# Nanobody mutations against a class I SAM-dependent methyltransferase

This site sets acidic and basic side chains close beside tryptophans and other greasy groups, mostly on helices. A binder has to cover the nonpolar surface while finding partners for the polar groups it shuts away from water.

The target is a class I SAM-dependent methyltransferase, or possibly one domain of it: MAQDPEKFDSAMATWQEWQDAPWGRLRYTLAEANLVRHLDEGSGGGPLRILDLAGGDGGDALRLAARGHHVTVVDLAPAMLAAAEARAVERGLADRVSCLLSDVHALPAEIADGGFDVVLCHNLLQYVDDVPGTLATALAPLKEGGLFSVMAINRHSAPLNVAVRQLDPAAALVALDGDRLRNEMFDSELTLHTAEEIMPVLGELGCREVRHYGIRSFCDYLTDDARKYDPAYYADLERLELATTARAPYMHTARLFQLTARKGPAS

The starting binder is a nanobody: QVQLVESGGGLVQPGGRLRLSCAASGFDLSFYGVQWYRQSPGTERELVAAIGISPSRTDYGDSVKGRFTISRDNAKTTVYLEMNSLKPEDTATYYCSAFRDLDSYWGRGTQVTVSS

Backbone model:
């Protein structure tokens, strides 16, 4: 997520179009499906308090609020939060979605000590230098035994995406060792990560029951984008993605990875 | 061959007009947002205009608002930049960039020179 409010505001309309495209829809559908696997374990099915760090215009938050949960969206971009509020009103979810204009590294005390049932850290790590420090900060508002979800761009997908989309093996070879990606939508440089780099950090921070999911394990490698707008084709693609999100080896080269974990006892 | 190609640049007098085109080969531009940038020697790249997948979703830099118009023809999978009332300050290499989600393409640029 871009953290330059001026540049981000100019890209807002384009961002909303991309969220409604097949690849955007799949990113949110898969994230929700993977979270739902774990949500019923924590509180007997009652409403949960969820913190969505760098949650943008509420793509994850609104889906979880529609399931009855209470979600606080934190973001640095005023235009993103205004969009999240407008979408919440439009969908009758305004009493379940709260927005907070804040840096995730400087959360107000009532949030940082808030004892949330779930914390989401989706597509934030690409923008930070101190990954372990950011993850520690993200875990602080989560209650003991609470559910943590982190999602980031998968470095392993970069050479495959270049090879398939650009038909250029030399460029793919360069991408094989690259750890950066330019995000033109938000005019930002992103640092690429891998699930196998992040999983040990979560363990060292006391997390348990870490699960690895792939987000868009096939979609981005199917290059006929027009067909993805056909409802029958999309339905098959969605079923394929749901069937492979937790299935090795397919999840390991997905466009993004999602890790879920439970916060362990304080030591 | 997968590429994004700009055309339509050239030399024009102050007050003149030009139309730049941005066309894709090897992929379908109609699924991409498109931005025009410009860069003069010794300066950083400046965002000039942007268009979403929907032709009605446009945005402009302050220095060109009211003079430049970005548009797209999805049947031709081409994006245009109509440049009117050109000034010497508009002299630059103009680049188009196509993007969606995390994927992007850049053209090599086309030179626009506004000089009497």

All structures here are modeled, and every binding outcome is a computed prediction, not a measurement. Numbering runs sequentially along each chain, without an antibody scheme. Each candidate mutates the binder and is compared with the best design so far.

## Phenylalanine 31 to arginine, serine 104 to proline, tyrosine 105 to asparagine

This candidate is predicted to bind far more weakly and is dropped. Beforehand, binder Phe31 lies against target Trp23, Asp225, Ala226 and Tyr229, Ser104 touches target Glu184, and Tyr105 hydrogen-bonds to the backbone of target Arg165. The mutant has no reliable placement, so lost aromatic contact or a proline-constrained CDR3 can only be suspected.

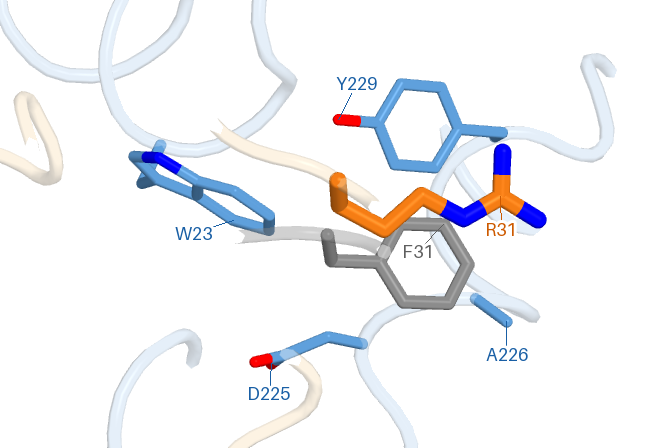
Phenylalanine 31 to arginine near target Trp23, Asp225, Ala226 and Tyr229, with the old side chain gray, the new one orange and target residues blue. Throughout, dashed lines are the polar contacts of just the one model drawn; some don't hold up in repeat predictions, and the text doesn't count them.

## Glycine 33 to aspartate, aspartate 59 to leucine, phenylalanine 99 to tryptophan, aspartate 101 to glycine

Together these mutations are predicted to weaken binding greatly, and none is kept. They replace binder Phe99, which rests on target Thr14, Glu184 and Met185, and remove the salt bridge from Asp101 to target Arg216. The modeled complex is too uncertain to reveal the cause.

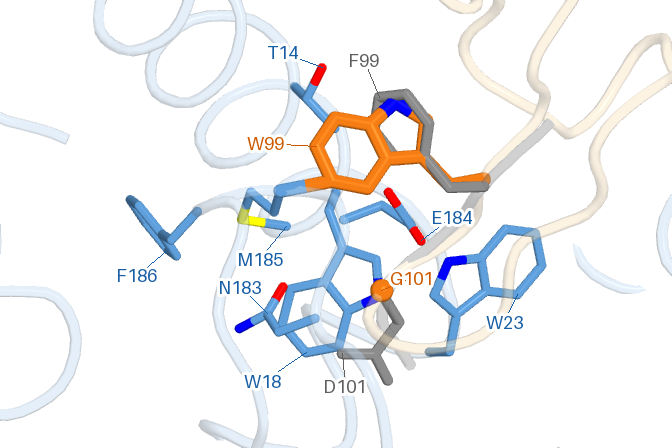
Aspartate 101 to glycine and phenylalanine 99 to tryptophan, near target Thr14, Trp18, Glu184 and Met185.

## Arginine 57 to leucine, phenylalanine 99 to leucine, aspartate 103 to asparagine

Weaker binding is predicted, so the starting design stays. Binder Leu57 still touches target Ala13 and Glu17 but cannot supply arginine's hydrogen bond or salt bridge. The smaller Leu99 no longer reaches target Thr14. Asn103 keeps a hydrogen bond to target Asn161 but gives up the salt bridge to Arg255. Any of these losses could contribute.

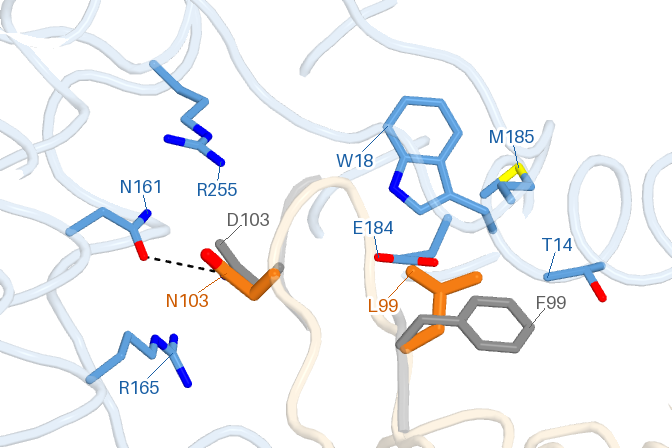
Phenylalanine 99 to leucine and aspartate 103 to asparagine, near target Thr14, Asn161, Met185 and Arg255.

## Isoleucine 53 to phenylalanine

Predicted binding is essentially unchanged, and isoleucine stays. Either CDR2 residue touches target Glu17 and hydrogen-bonds to it through the binder's backbone. The ring also reaches target Trp18, apparently to little benefit.

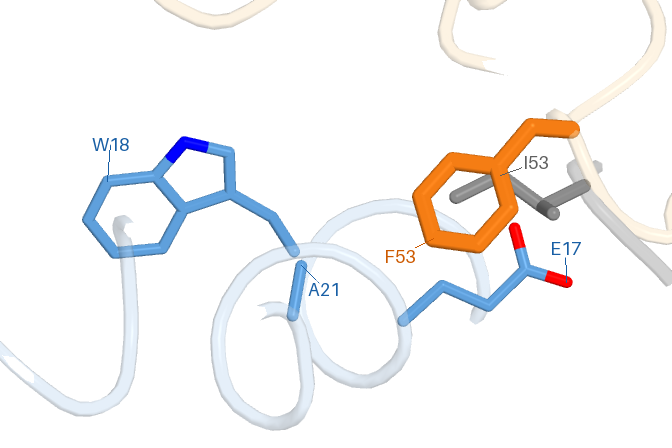
Isoleucine 53 to phenylalanine beside target Glu17, Trp18 and Ala21.

## Alanine 50 to arginine, serine 54 to arginine, arginine 57 to asparagine

This candidate is predicted to bind more tightly and becomes the best design so far. Binder Arg50 reaches the backbone of target Ser10, where alanine had no stable contact. Arg54 retains serine's backbone hydrogen bond to target Glu17 and adds salt bridges to Glu17 and Asp20. Asn57 exchanges its predecessor's salt bridge for hydrogen bonds to target Thr14 and Glu17. The rearranged CDR2 probably suits this acidic stretch better, though the credit cannot be divided.

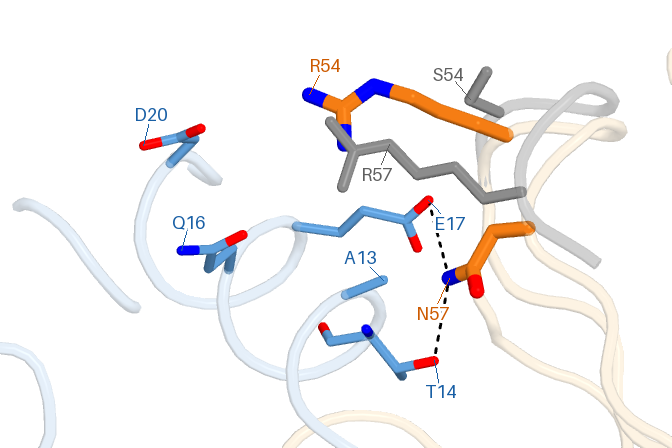
Arginine 57 to asparagine and serine 54 to arginine, near target Ala13, Thr14, Glu17 and Asp20.

## Aspartate 101 to tryptophan

The mutation is predicted to strengthen binding and is carried forward. Binder Asp101, in CDR3, touches target Trp18 and pairs with Arg216, but also sits near the like-charged Asp220. Tryptophan instead nestles among target Trp15, Trp18, Asn123 and Leu256. Filling this largely nonpolar pocket and relieving the repulsion seem to outweigh the lost salt bridge.

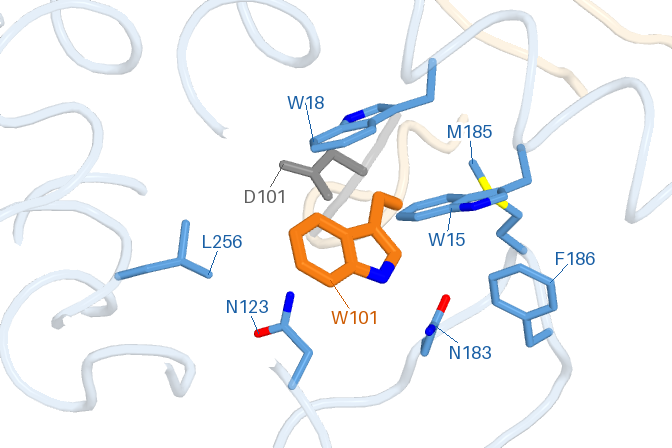
Aspartate 101 to tryptophan among target Trp15, Trp18, Asn123 and Leu256.

## Tryptophan 101 to glycine

Binding is predicted to weaken, so tryptophan remains. Glycine only grazes target Trp18, Asn183 and Met185, and neighboring binder Leu102 loses its backbone hydrogen bond to target Arg255. This suggests that the ring itself matters, perhaps steadying the loop as well as filling space.

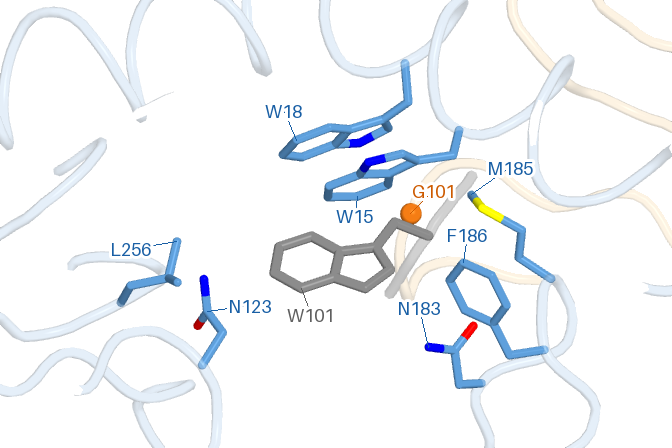
Tryptophan 101 to glycine among target Trp15, Trp18, Asn183, Met185 and Leu256.

## Aspartate 59 to tyrosine, tryptophan 101 to methionine, leucine 102 to tryptophan

The prediction shows no real change in binding, and the candidate is set aside. Binder Tyr59 hydrogen-bonds to target Asp4 and meets Glu6 and Lys7, where aspartate only brushed Ser10. Met101 keeps target Trp15 and Trp18 but trades Asn123 and Leu256 for Met185. Trp102 keeps target Ile153 and swaps Leu181 and Arg255 for Leu190 and Leu256. Gains and losses may cancel.

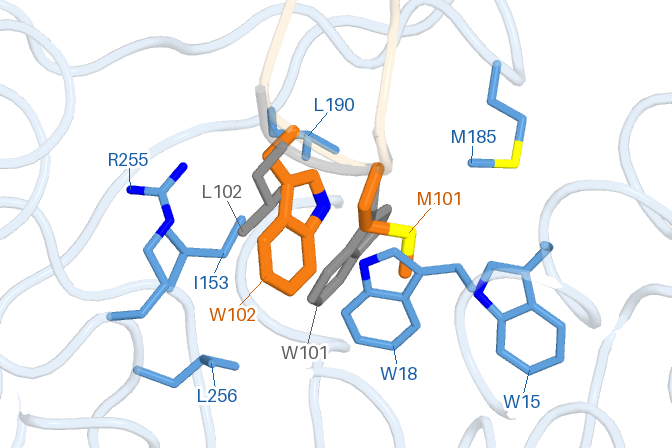
Tryptophan 101 to methionine and leucine 102 to tryptophan, near target Trp15, Trp18, Ile153, Leu190 and Leu256.

## Isoleucine 53 to lysine, phenylalanine 99 to methionine, arginine 100 to glutamate, serine 104 to lysine

This combination is predicted to bind more weakly and is discarded. Binder Lys53 and Lys104 add hydrogen bonds, but Met99 loses target Thr14 and Met185. Glu100 hydrogen-bonds to target Trp23, yet its reversed charge forfeits the salt bridge to Asp225. Binder Trp101 also slips from target Trp15 and Asn123, so a disturbed CDR3 is a plausible cause.

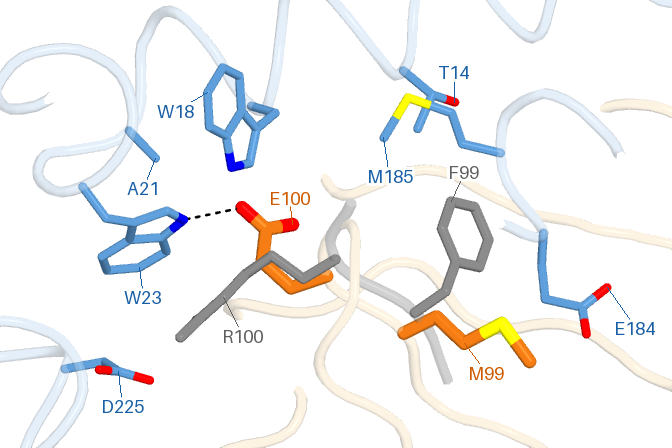
Arginine 100 to glutamate and phenylalanine 99 to methionine, near target Thr14, Trp23, Met185 and Asp225.

## Tyrosine 105 to histidine

Histidine is predicted to weaken binding, and tyrosine is retained. The shorter side chain loses the hydrogen bond to the backbone of target Arg165, while binder Leu102 loses its own to target Arg255. Tyrosine's reach likely helps hold CDR3 in place.

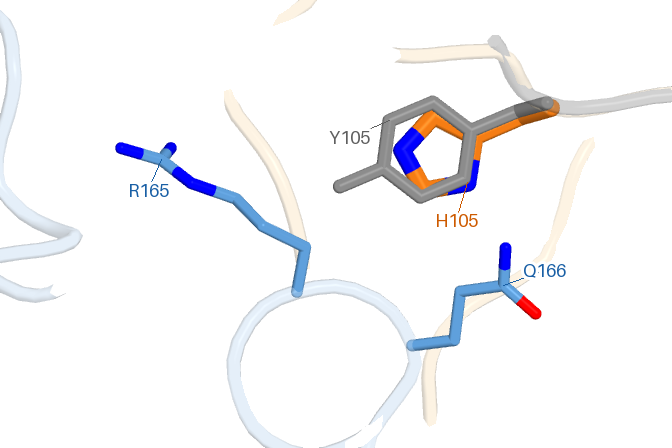
Tyrosine 105 to histidine beside target Arg165 and Gln166.

## Arginine 100 to lysine

The lysine candidate is predicted to bind more weakly and is not kept. It still touches target Trp23 and pairs with Asp225, but comes near the like-charged Lys228 as well as Arg165. Binder Trp101 loses target Trp15 and Asn123, and Leu102 loses its backbone hydrogen bond. Charge alone seems insufficient; arginine's flat guanidinium group may help position the loop.

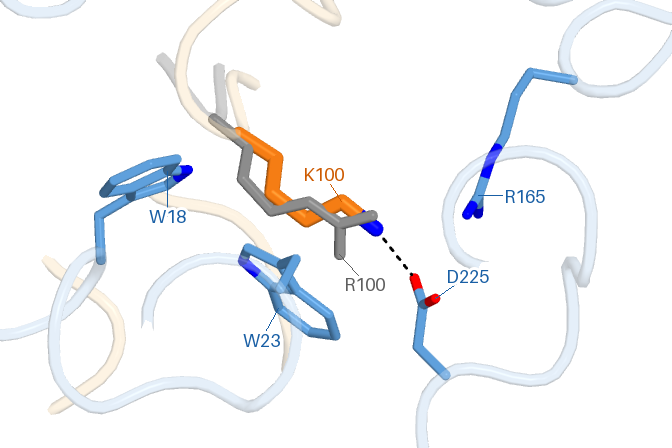
Arginine 100 to lysine near target Trp18, Trp23, Arg165 and Asp225.

## Threonine 58 to glutamate

Predicted binding stays about level, so threonine remains. Neither side chain holds a lasting contact with the target, and shifts at binder Arg50 and Asn57 appear to matter little overall.

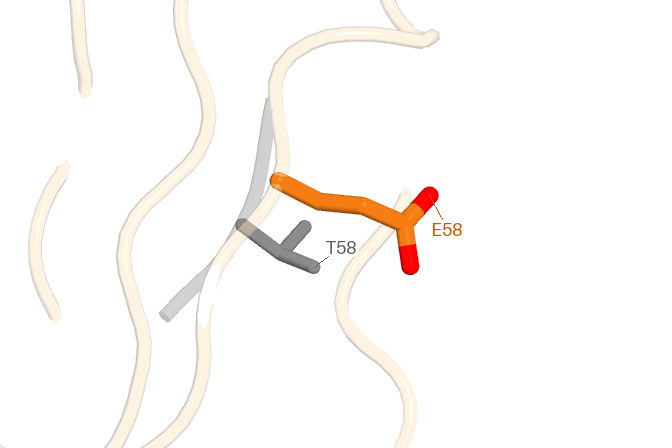
Threonine 58 to glutamate, with no target residue close enough to draw.

## Glycine 33 to alanine, proline 55 to glycine, aspartate 59 to tyrosine, aspartate 103 to asparagine

These mutations are predicted to strengthen binding, and all are carried forward. Binder Tyr59 again hydrogen-bonds to target Asp4 and spreads over Glu6, Lys7 and Ser10, while framework Leu47 meets target Lys7. Asn103 replaces the salt bridge to target Arg255 with a hydrogen bond, losing the bond to Asn161 but escaping repulsion from Asp220. Ala33 skims target Thr14, Gly55 stays clear, and Arg54 loses its polar links to target Glu17. Tyrosine's broader footprint is a plausible contributor, though it is never tested alone.

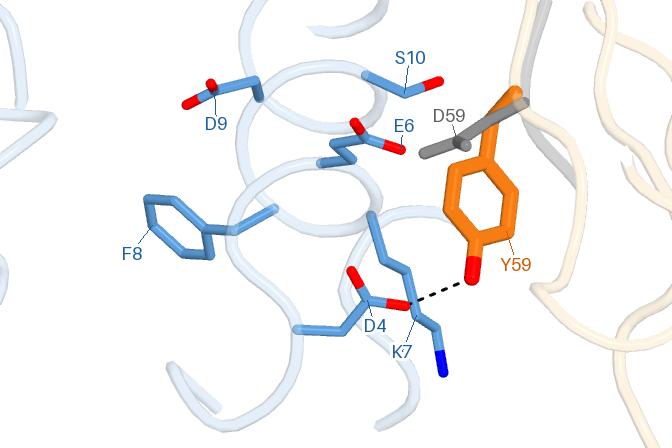
Aspartate 59 to tyrosine near target Asp4, Glu6, Lys7 and Ser10.

## Isoleucine 53 to leucine, arginine 54 to proline, phenylalanine 99 to tryptophan, arginine 100 to glycine

Much weaker binding is predicted, and the best design so far stands. Binder Leu53 loses the backbone hydrogen bond to target Glu17, Pro54 loses the salt bridge to Asp20, and Gly100 abandons Trp23 and Asp225. The bulkier Trp99 leaves target Thr14 and Met185 and reaches Asn183. The whole binder shifts, probably because CDR2 and CDR3 lose anchors together.

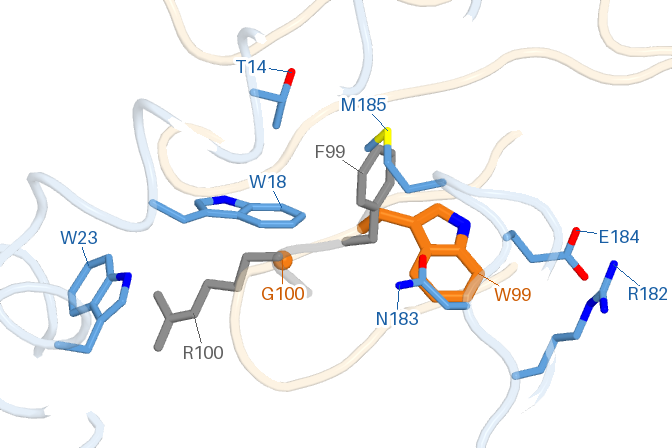
Phenylalanine 99 to tryptophan and arginine 100 to glycine, near target Thr14, Trp18, Trp23, Asn183 and Met185.

## Arginine 50 to leucine, asparagine 57 to leucine, asparagine 103 to aspartate

This candidate is predicted to bind more weakly and goes no further. Binder Leu50, like the arginine before it, makes only glancing contact. Leu57 touches target Ala13 and Thr14 but cannot make asparagine's hydrogen bonds to Ser10 and Thr14. Asp103 regains target Asn161 and the Arg255 salt bridge, along with the repulsion from Asp220. Both candidates carrying Leu57 lose ground, hinting that this position prefers a polar group.

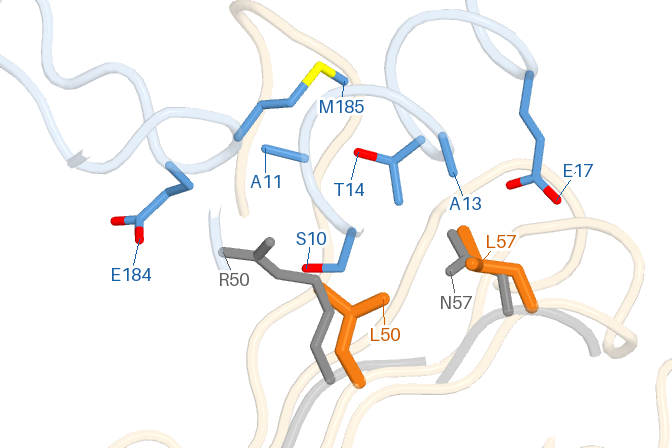
Asparagine 57 to leucine and arginine 50 to leucine, near target Ser10, Ala13, Thr14 and Glu17.

## Glycine 52 to serine

Serine is predicted to strengthen binding and is kept. Where glycine hardly meets the target, binder Ser52 rests against target Thr14 and hydrogen-bonds to Glu17. Binder Ile53 gains target Thr14 and Trp18, and Arg50 bonds to the backbone of target Met185. The small hydroxyl seems to seat CDR2 better, even though Arg54's salt bridge and earlier Asn57 hydrogen bonds are lost.

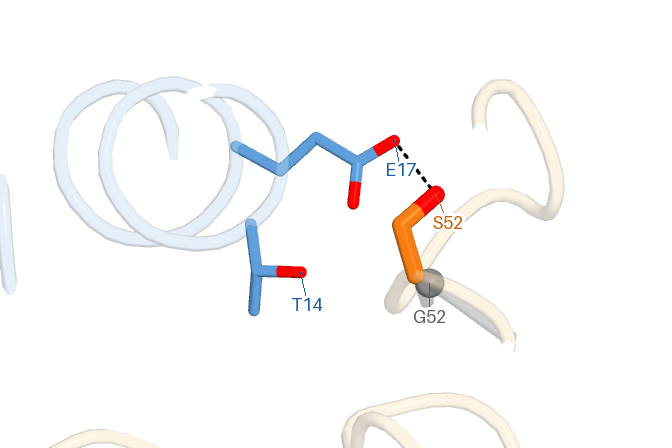
Glycine 52 to serine beside target Thr14 and Glu17.

## What this target wants from a binder

The Ser52 candidate is the best overall, with a confidently modeled interface, and is predicted to bind far more tightly than the starting nanobody.

Its sequence is: QVQLVESGGGLVQPGGRLRLSCAASGFDLSFYAVQWYRQSPGTERELVARISIRGSNTYYGDSVKGRFTISRDNAKTTVYLEMNSLKPEDTATYYCSAFRWLNSYWGRGTQVTVSS

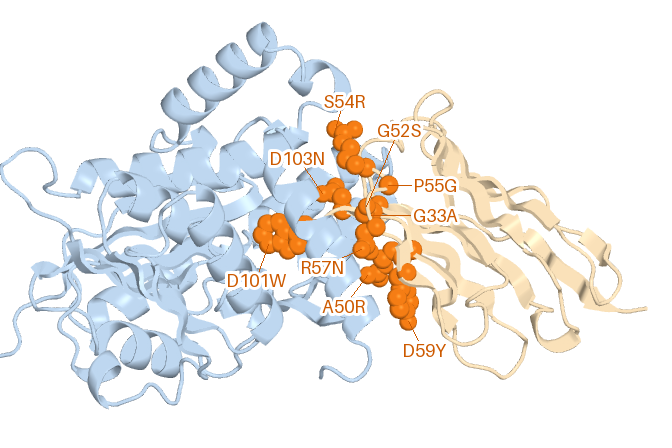
The final complex, with the target pale blue, the binder pale orange and side chains that differ from the start as orange spheres.

The predictions favor a large nonpolar side chain at binder position 101, with tryptophan filling the pocket at target Trp15, Trp18 and Leu256. They also favor arginine at 100 facing target Trp23 and Asp225, tyrosine at 105 reaching the target's Arg165 backbone, and serine at 52 bonding to target Glu17. Single mutations support each of these choices.

Less certain, because they change only in groups, are binder Arg50, Arg54 and Asn57 as polar partners, Tyr59 beside target Asp4 and Lys7, and neutral Asn103. Binder Phe31, Phe99 and Leu102 supply nonpolar contact that appears worth preserving.

The predictions argue against emptying position 101, replacing Arg100 even with lysine, shortening Tyr105 and, tentatively, making position 57 hydrophobic. A ring at 53 or a negative charge at 58 brings no expected gain.